The target is the YlxR domain-containing protein from Cyanophyceae.

Target sequence: MTKKNYRRCVSCGLIAPKNHFCRVVRNFPDHKITLDQGMGRSAYICPNSECIAIAKKKKRLGRALRTMVSAEIYEELKTRC

Starting antibody Fv, numbered sequentially along each chain: VH: EVQLVQSGAEVKKPGESLKISCKGSGYNFAKSSVGWVRQMPGKGLEWMGIIYPWVSEIRYSPSFQGQVTISADKSITTAYLQWSSLKASDTAMYYCARLSIYKYPGAVDLWGQGTLVTVSS VL: DIVMTQTPLSSPVTLGQPASISCRSSQSLVDEFGDTKLSWLQQRPGQPPRLLIYEASNRASGVPDRFSGSGAGTDFTLKISRVEAEDVGVYYCMQSLQEHITFGGGTKVEIK

All structures and binding outcomes described here are computed predictions rather than measurements.

## Step 1: Heavy-chain position 57

Heavy-chain E57->D gives a large predicted loss. In CDR-H2, the glutamate hydrogen-bonds to target Y6. Aspartate keeps the charge but is a carbon shorter, apparently too short to reach Y6, and it only grazes target L14 and I15. Elsewhere, heavy-chain V55 loses its contact with target A16, and heavy-chain P105 with target I54. The starting design remains the running best.

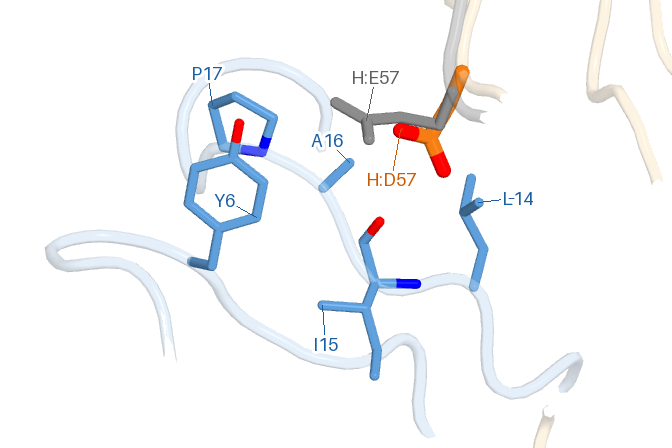
Heavy-chain E57->D is shown with the old side chain in gray, the new one in orange, and target residues including Y6, L14 and I15 in blue. In every panel, a dashed line is a polar contact in that particular model; the text counts only contacts that most of the models share.

## Step 2: Light-chain position 35

With light-chain D35->Q, the modelled interaction gets much weaker. This CDR-L1 aspartate forms salt bridges with K58 and R60, in a helical part of the target. Glutamine can hydrogen-bond but has no charge to pair with them, which probably accounts for the loss. The variant has no reliable bound structure, so that inference rests on the old contacts.

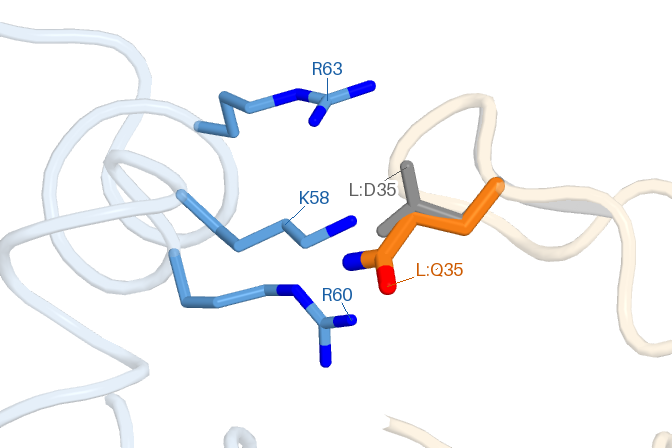
Light-chain D35->Q is overlaid on the earlier design's pose beside target K58, R60 and R63.

## Step 3: Heavy-chain position 102

Heavy-chain Y102->D is predicted to destabilize the complex severely. The CDR-H3 tyrosine lies along a target helix, against E50, A53, I54 and K57. Where the aspartate would sit is uncertain, but it offers far less packing surface than an aromatic ring, and target E50 may repel it.

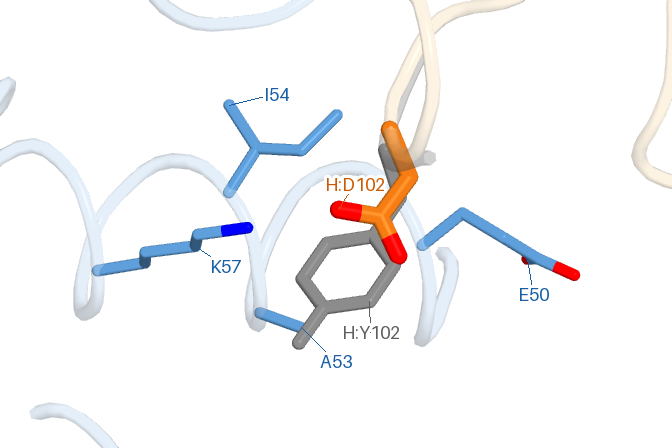
Heavy-chain Y102->D appears with target E50, A53, I54 and K57.

## Step 4: Light-chain position 33

Light-chain F33->D makes the antibody far less likely to bind, by the model. The CDR-L1 phenylalanine nestles among target V10, R60, R63 and A64, and its backbone hydrogen-bonds to R63. Nearby arginines might seem to invite an acid, but their long side chains also provide surface for a ring to lie against. The variant cannot be placed reliably, and lost packing is the likely cause.

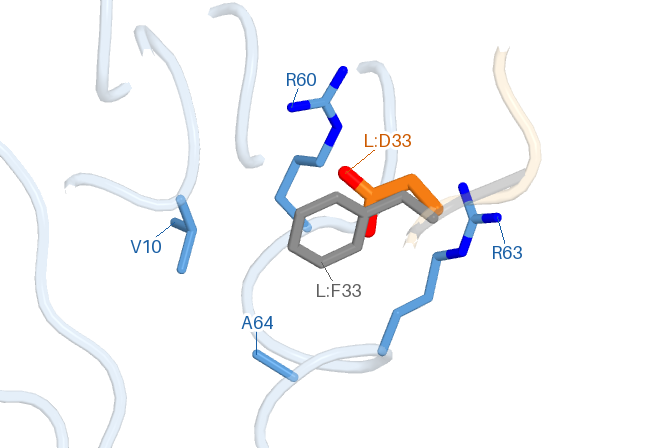
Light-chain F33->D is superimposed on the earlier pose among target V10, R60, R63 and A64.

## Step 5: Light-chain position 35

Light-chain D35->W is predicted to diminish binding sharply. No dependable complex emerges. Like glutamine, tryptophan cannot form the salt bridges to target K58 and R60, and its bulk may also crowd them. Losses with such different neutral residues suggest that the negative charge matters.

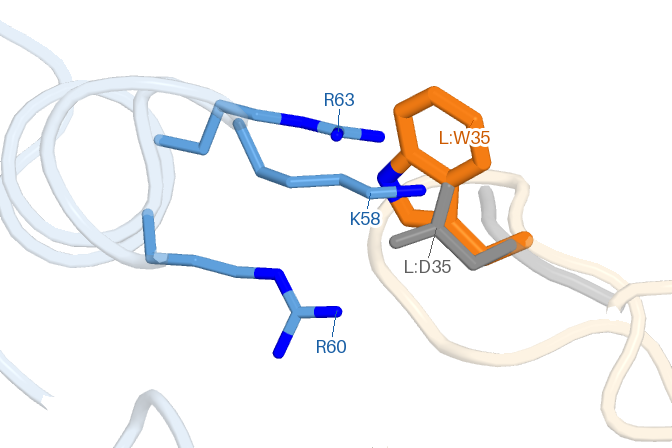
Light-chain D35->W is laid onto the earlier pose near target K58, R60 and R63.

## Step 6: Changes in both chains

Heavy-chain Y52->V + light-chain E55->Y + light-chain E99->D produces a large predicted loss. In the running best, heavy-chain Y52 (CDR-H2) rests against target L14, light-chain E55 (CDR-L2) forms a salt bridge with target K58, and light-chain E99 (CDR-L3) touches target I15. The combination shrinks the packing side chains and removes the charge facing K58. Its bound arrangement is unclear, and no single change can be blamed.

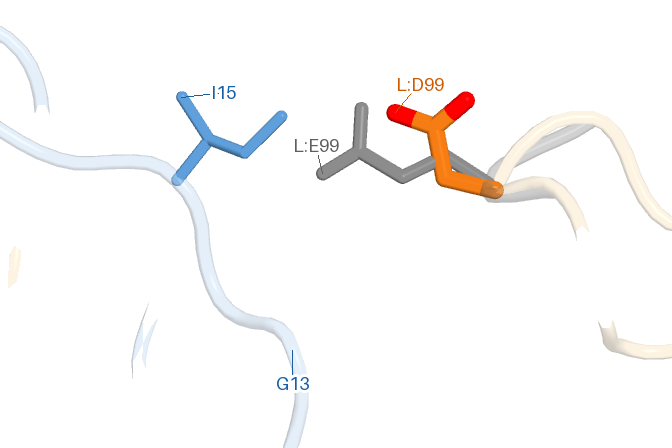
Light-chain E99->D is overlaid on the earlier pose with target G13 and I15.

## Step 7: Light-chain position 33

The modelled interaction becomes far weaker with light-chain F33->Q. The model cannot settle on replacement contacts for those the ring makes with target V10, R60, R63 and A64. Since neutral glutamine fares badly too, charge alone is unlikely to explain step 4. The missing phenyl ring fits both results.

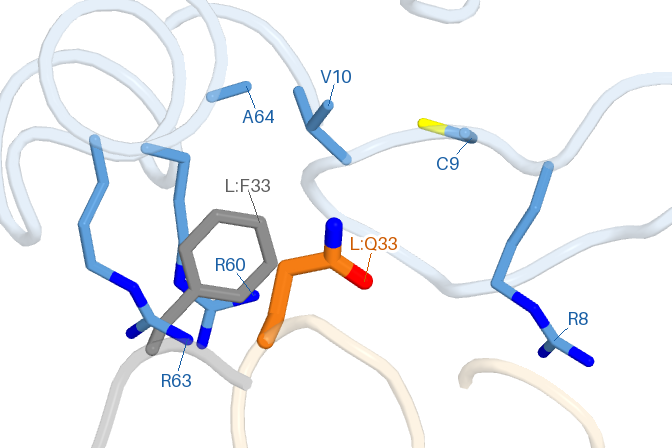
Light-chain F33->Q is shown among target residues including V10, R60, R63 and A64.

## Step 8: Heavy-chain position 52

Heavy-chain Y52->M is predicted to destabilize the complex greatly. Tyrosine presents a flat, rigid face to L14 on a target strand. Methionine is hydrophobic but narrow and flexible, and the variant has no trustworthy placement. Shape may therefore matter here as well as nonpolar character.

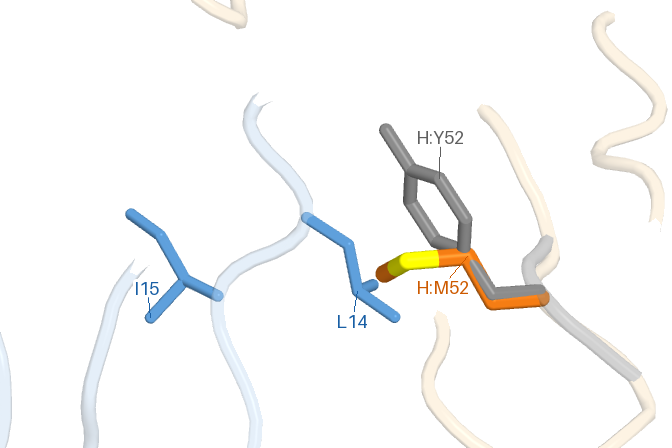
Heavy-chain Y52->M is superimposed on the earlier pose beside target L14 and I15.

## Step 9: Heavy-chain position 54

By the model, heavy-chain W54->F leaves the antibody much less likely to bind. This CDR-H2 tryptophan also leans on target L14. Phenylalanine remains aromatic, but its smaller ring may cover too little surface. The variant's contacts are too uncertain to confirm this, and the starting design is still the running best.

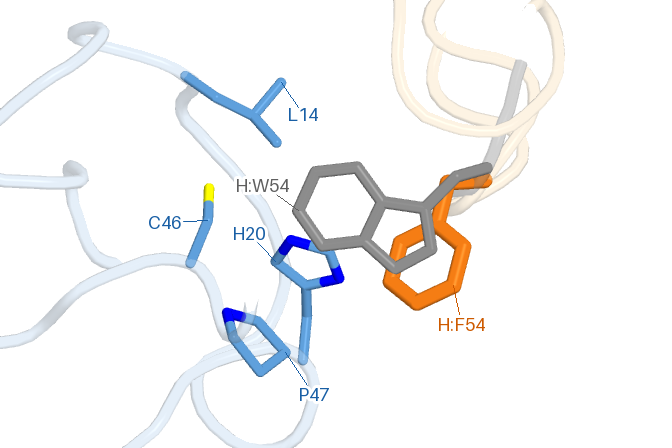
Heavy-chain W54->F appears with target L14, H20, C46 and P47.

## Step 10: Heavy-chain position 57

Heavy-chain E57->I brings a predicted gain. The hydrogen bond to target Y6 gives way to packing against target L14 and A16, while heavy-chain V55 loses touch with A16. A branched hydrocarbon plausibly suits these nonpolar strand residues better than an acid does. Aspartate, in step 1, gives up the same hydrogen bond with almost nothing in return. Isoleucine joins the running best.

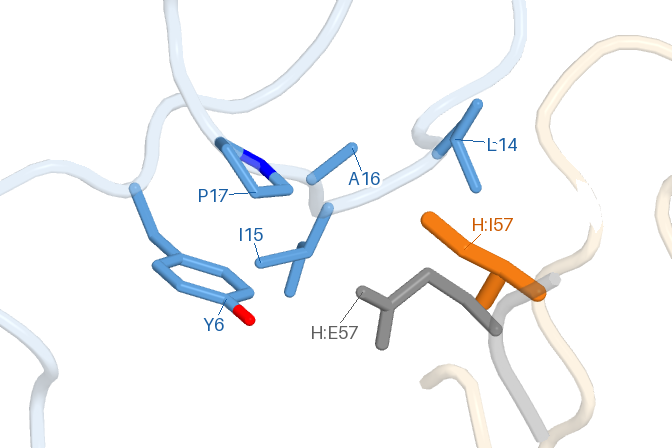
Heavy-chain E57->I is shown near target Y6, L14 and A16.

## Step 11: Light-chain position 37

Light-chain K37->D is predicted to boost binding. The CDR-L1 lysine holds a positive charge close to target R60, which is also positive. Aspartate makes no persistent contact with the target, so the benefit may come from relieving repulsion. The change is carried forward.

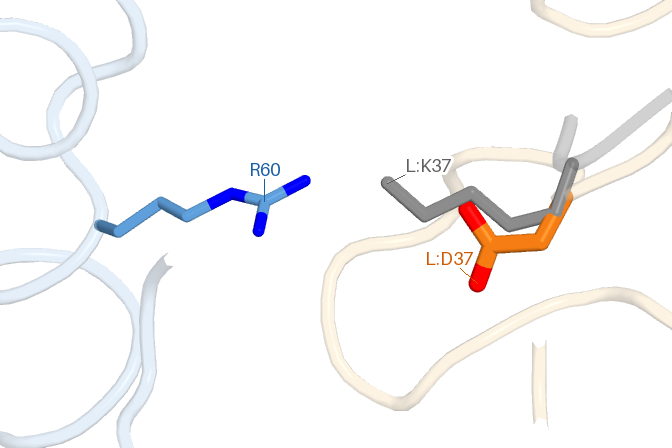
Light-chain K37->D is drawn beside target R60.

## Step 12: Changes in both chains

With heavy-chain I101->P + light-chain F33->L + light-chain E99->M, the modelled interaction gets much weaker. Beforehand, heavy-chain I101 in CDR-H3 sits against target C12, E50 and C51, light-chain F33 occupies its site by target V10 and R63, and light-chain E99 touches target I15 and now hydrogen-bonds to its backbone. Proline could distort the loop, leucine lacks the ring, and methionine is a poor hydrogen-bond partner. The variant yields no reliable structure, and these effects cannot be separated. None of the changes is kept.

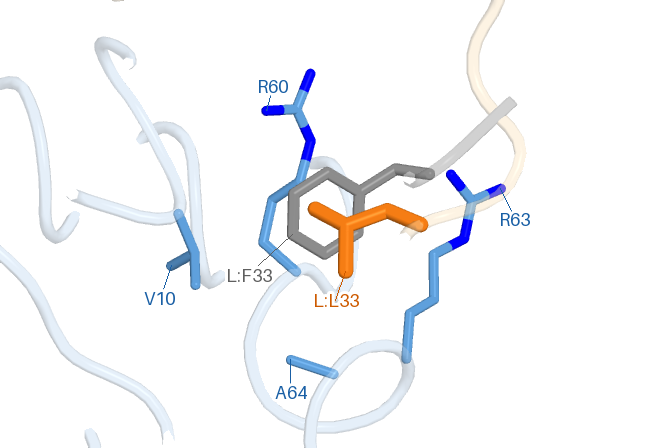
Light-chain F33->L appears among target V10, R60, R63 and A64.

## Step 13: Light-chain position 99

The modelled interaction gets stronger with light-chain E99->Q. Glutamine preserves the packing and backbone hydrogen bond with target I15 and adds contact with target L14. It has glutamate's reach without the charge, so it is probably easier to bury against a nonpolar strand, and its amide can both donate and accept hydrogen bonds. This variant becomes the running best.

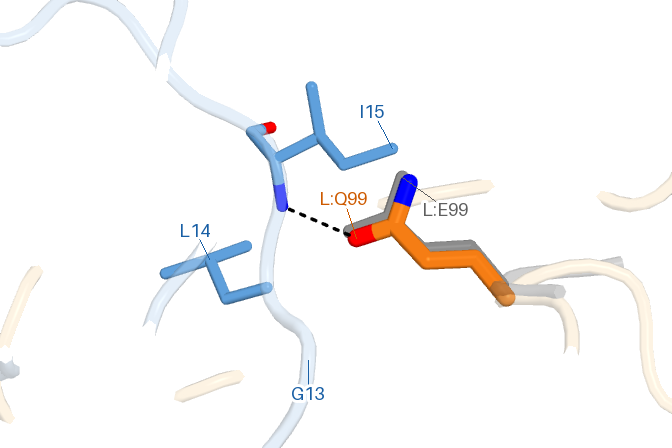
Light-chain E99->Q is shown alongside target G13, L14 and I15.

## Step 14: Light-chain position 37

Light-chain D37->K leaves predicted binding about the same. Where aspartate has no lasting target contact, lysine again brings a positive charge near target R60, and light-chain D35 loses its packing against target K58. The contacts do not explain why undoing step 11 has no clear cost, though the background now includes light-chain Q99. The running best keeps the aspartate.

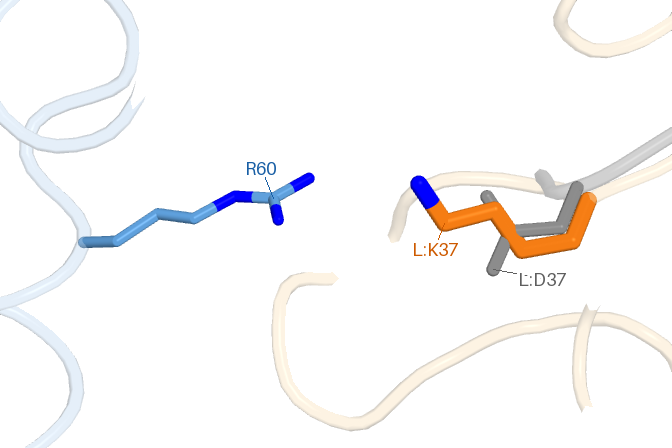
Light-chain D37->K is drawn with target R60.

## Step 15: Heavy-chain position 54

Heavy-chain W54->F, made on the current running best, is predicted to diminish binding. The tryptophan now rests against target C46 and N48, whereas phenylalanine only brushes target P47. Hydrogen bonds disappear between the heavy-chain K31 backbone and target N48, and between light-chain Q99 and the target I15 backbone. Heavy-chain I57 trades target H20 for A16, and heavy-chain Y102 picks up target E50. The loss is milder than in step 9, but both suggest that the larger ring fits better. Tryptophan stays.

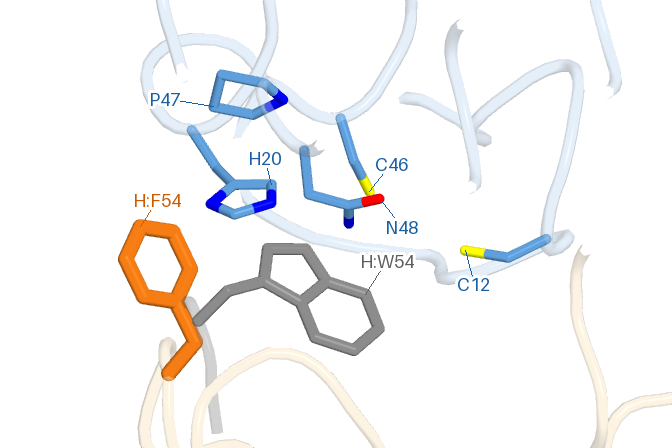
Heavy-chain W54->F is shown near target residues including C46, P47 and N48.

## Step 16: Changes in both chains

Heavy-chain S33->I + heavy-chain P53->L + light-chain D37->K is predicted to stabilize the complex. None of the old residues contacts the target steadily. Of the new ones, heavy-chain I33 (CDR-H1) just skims target C12, heavy-chain L53 (CDR-H2) makes no lasting contact, and light-chain K37 sits near target R60. Target C12 gains packing from heavy-chain W54 and loses it from heavy-chain I101, while heavy-chain Y102 gains contact with target E50.

The lysine alone makes little difference in step 14, so the heavy-chain changes may help by adjusting the loops, but neither is tested by itself. All three changes enter the running best.

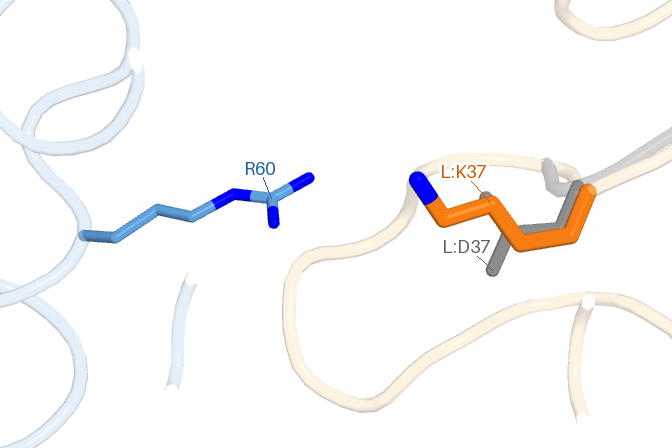
Light-chain D37->K, one part of the combination, appears beside target R60.

## Step 17: Heavy-chain position 31

After heavy-chain K31->Q, the modelled interaction is essentially unchanged. This CDR-H1 position keeps its backbone hydrogen bond to target N48, and glutamine adds hydrogen bonds to N48 and the backbone of target S49. Such bonds may do little more than replace ones made with water. The running best retains lysine.

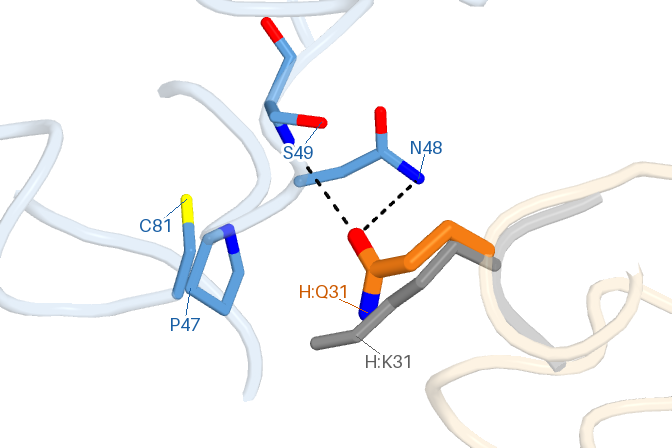
Heavy-chain K31->Q is shown with target P47, N48, S49 and C81.

## Step 18: Light-chain position 31

Light-chain D31->E gives neither a clear predicted gain nor a loss. Either acid at this CDR-L1 position forms a salt bridge with target R60, whose flexible side chain can presumably accommodate the difference in length. The aspartate stays.

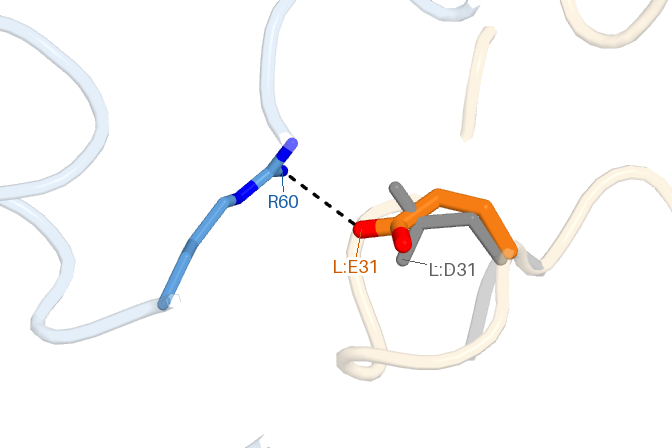
Light-chain D31->E is drawn next to target R60.

## The overall best

The best design is the one from step 16, which by the model is far more likely to bind than the start. It differs from the start by heavy-chain S33->I + heavy-chain P53->L + heavy-chain E57->I + light-chain E99->Q.

Its sequence: VH: EVQLVQSGAEVKKPGESLKISCKGSGYNFAKSIVGWVRQMPGKGLEWMGIIYLWVSIIRYSPSFQGQVTISADKSITTAYLQWSSLKASDTAMYYCARLSIYKYPGAVDLWGQGTLVTVSS VL: DIVMTQTPLSSPVTLGQPASISCRSSQSLVDEFGDTKLSWLQQRPGQPPRLLIYEASNRASGVPDRFSGSGAGTDFTLKISRVEAEDVGVYYCMQSLQQHITFGGGTKVEIK

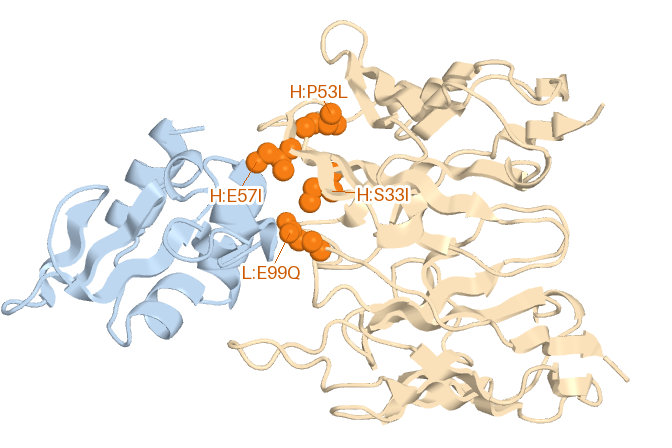
The whole final complex is shown with the target in pale blue, the antibody in pale orange, and side chains that differ from the start as orange spheres.

## What this target wants

Along the target strand around L14 and I15, the predictions favor nonpolar packing together with hydrogen bonds to the backbone. Heavy-chain Y52 and I57 cover L14, while heavy-chain R59 and light-chain Q99 bond to the I15 backbone. Isoleucine is preferred to either acid at heavy-chain 57, and a neutral amide to glutamate at light-chain 99.

Large aromatic side chains are favored elsewhere too: heavy-chain W54 against target C12, C46 and N48, heavy-chain Y102 along the target helix from E50 to K57, and light-chain F33 among target V10, R60, R63 and A64. Heavy-chain I101 and P105 add nonpolar contact with the E50 helix.

Around target K58 and R60, the predictions favor acids. The case is clearest for light-chain D35. Light-chain E55 also forms a salt bridge, and light-chain 31 accepts either acid. At light-chain 37, the benefit of aspartate over lysine depends on the rest of the design.

The predictions argue against shrinking the aromatic residues, replacing them with polar ones, or neutralizing light-chain D35. They also show that a conservative change can be costly, and that extra hydrogen bonds need not strengthen modelled binding.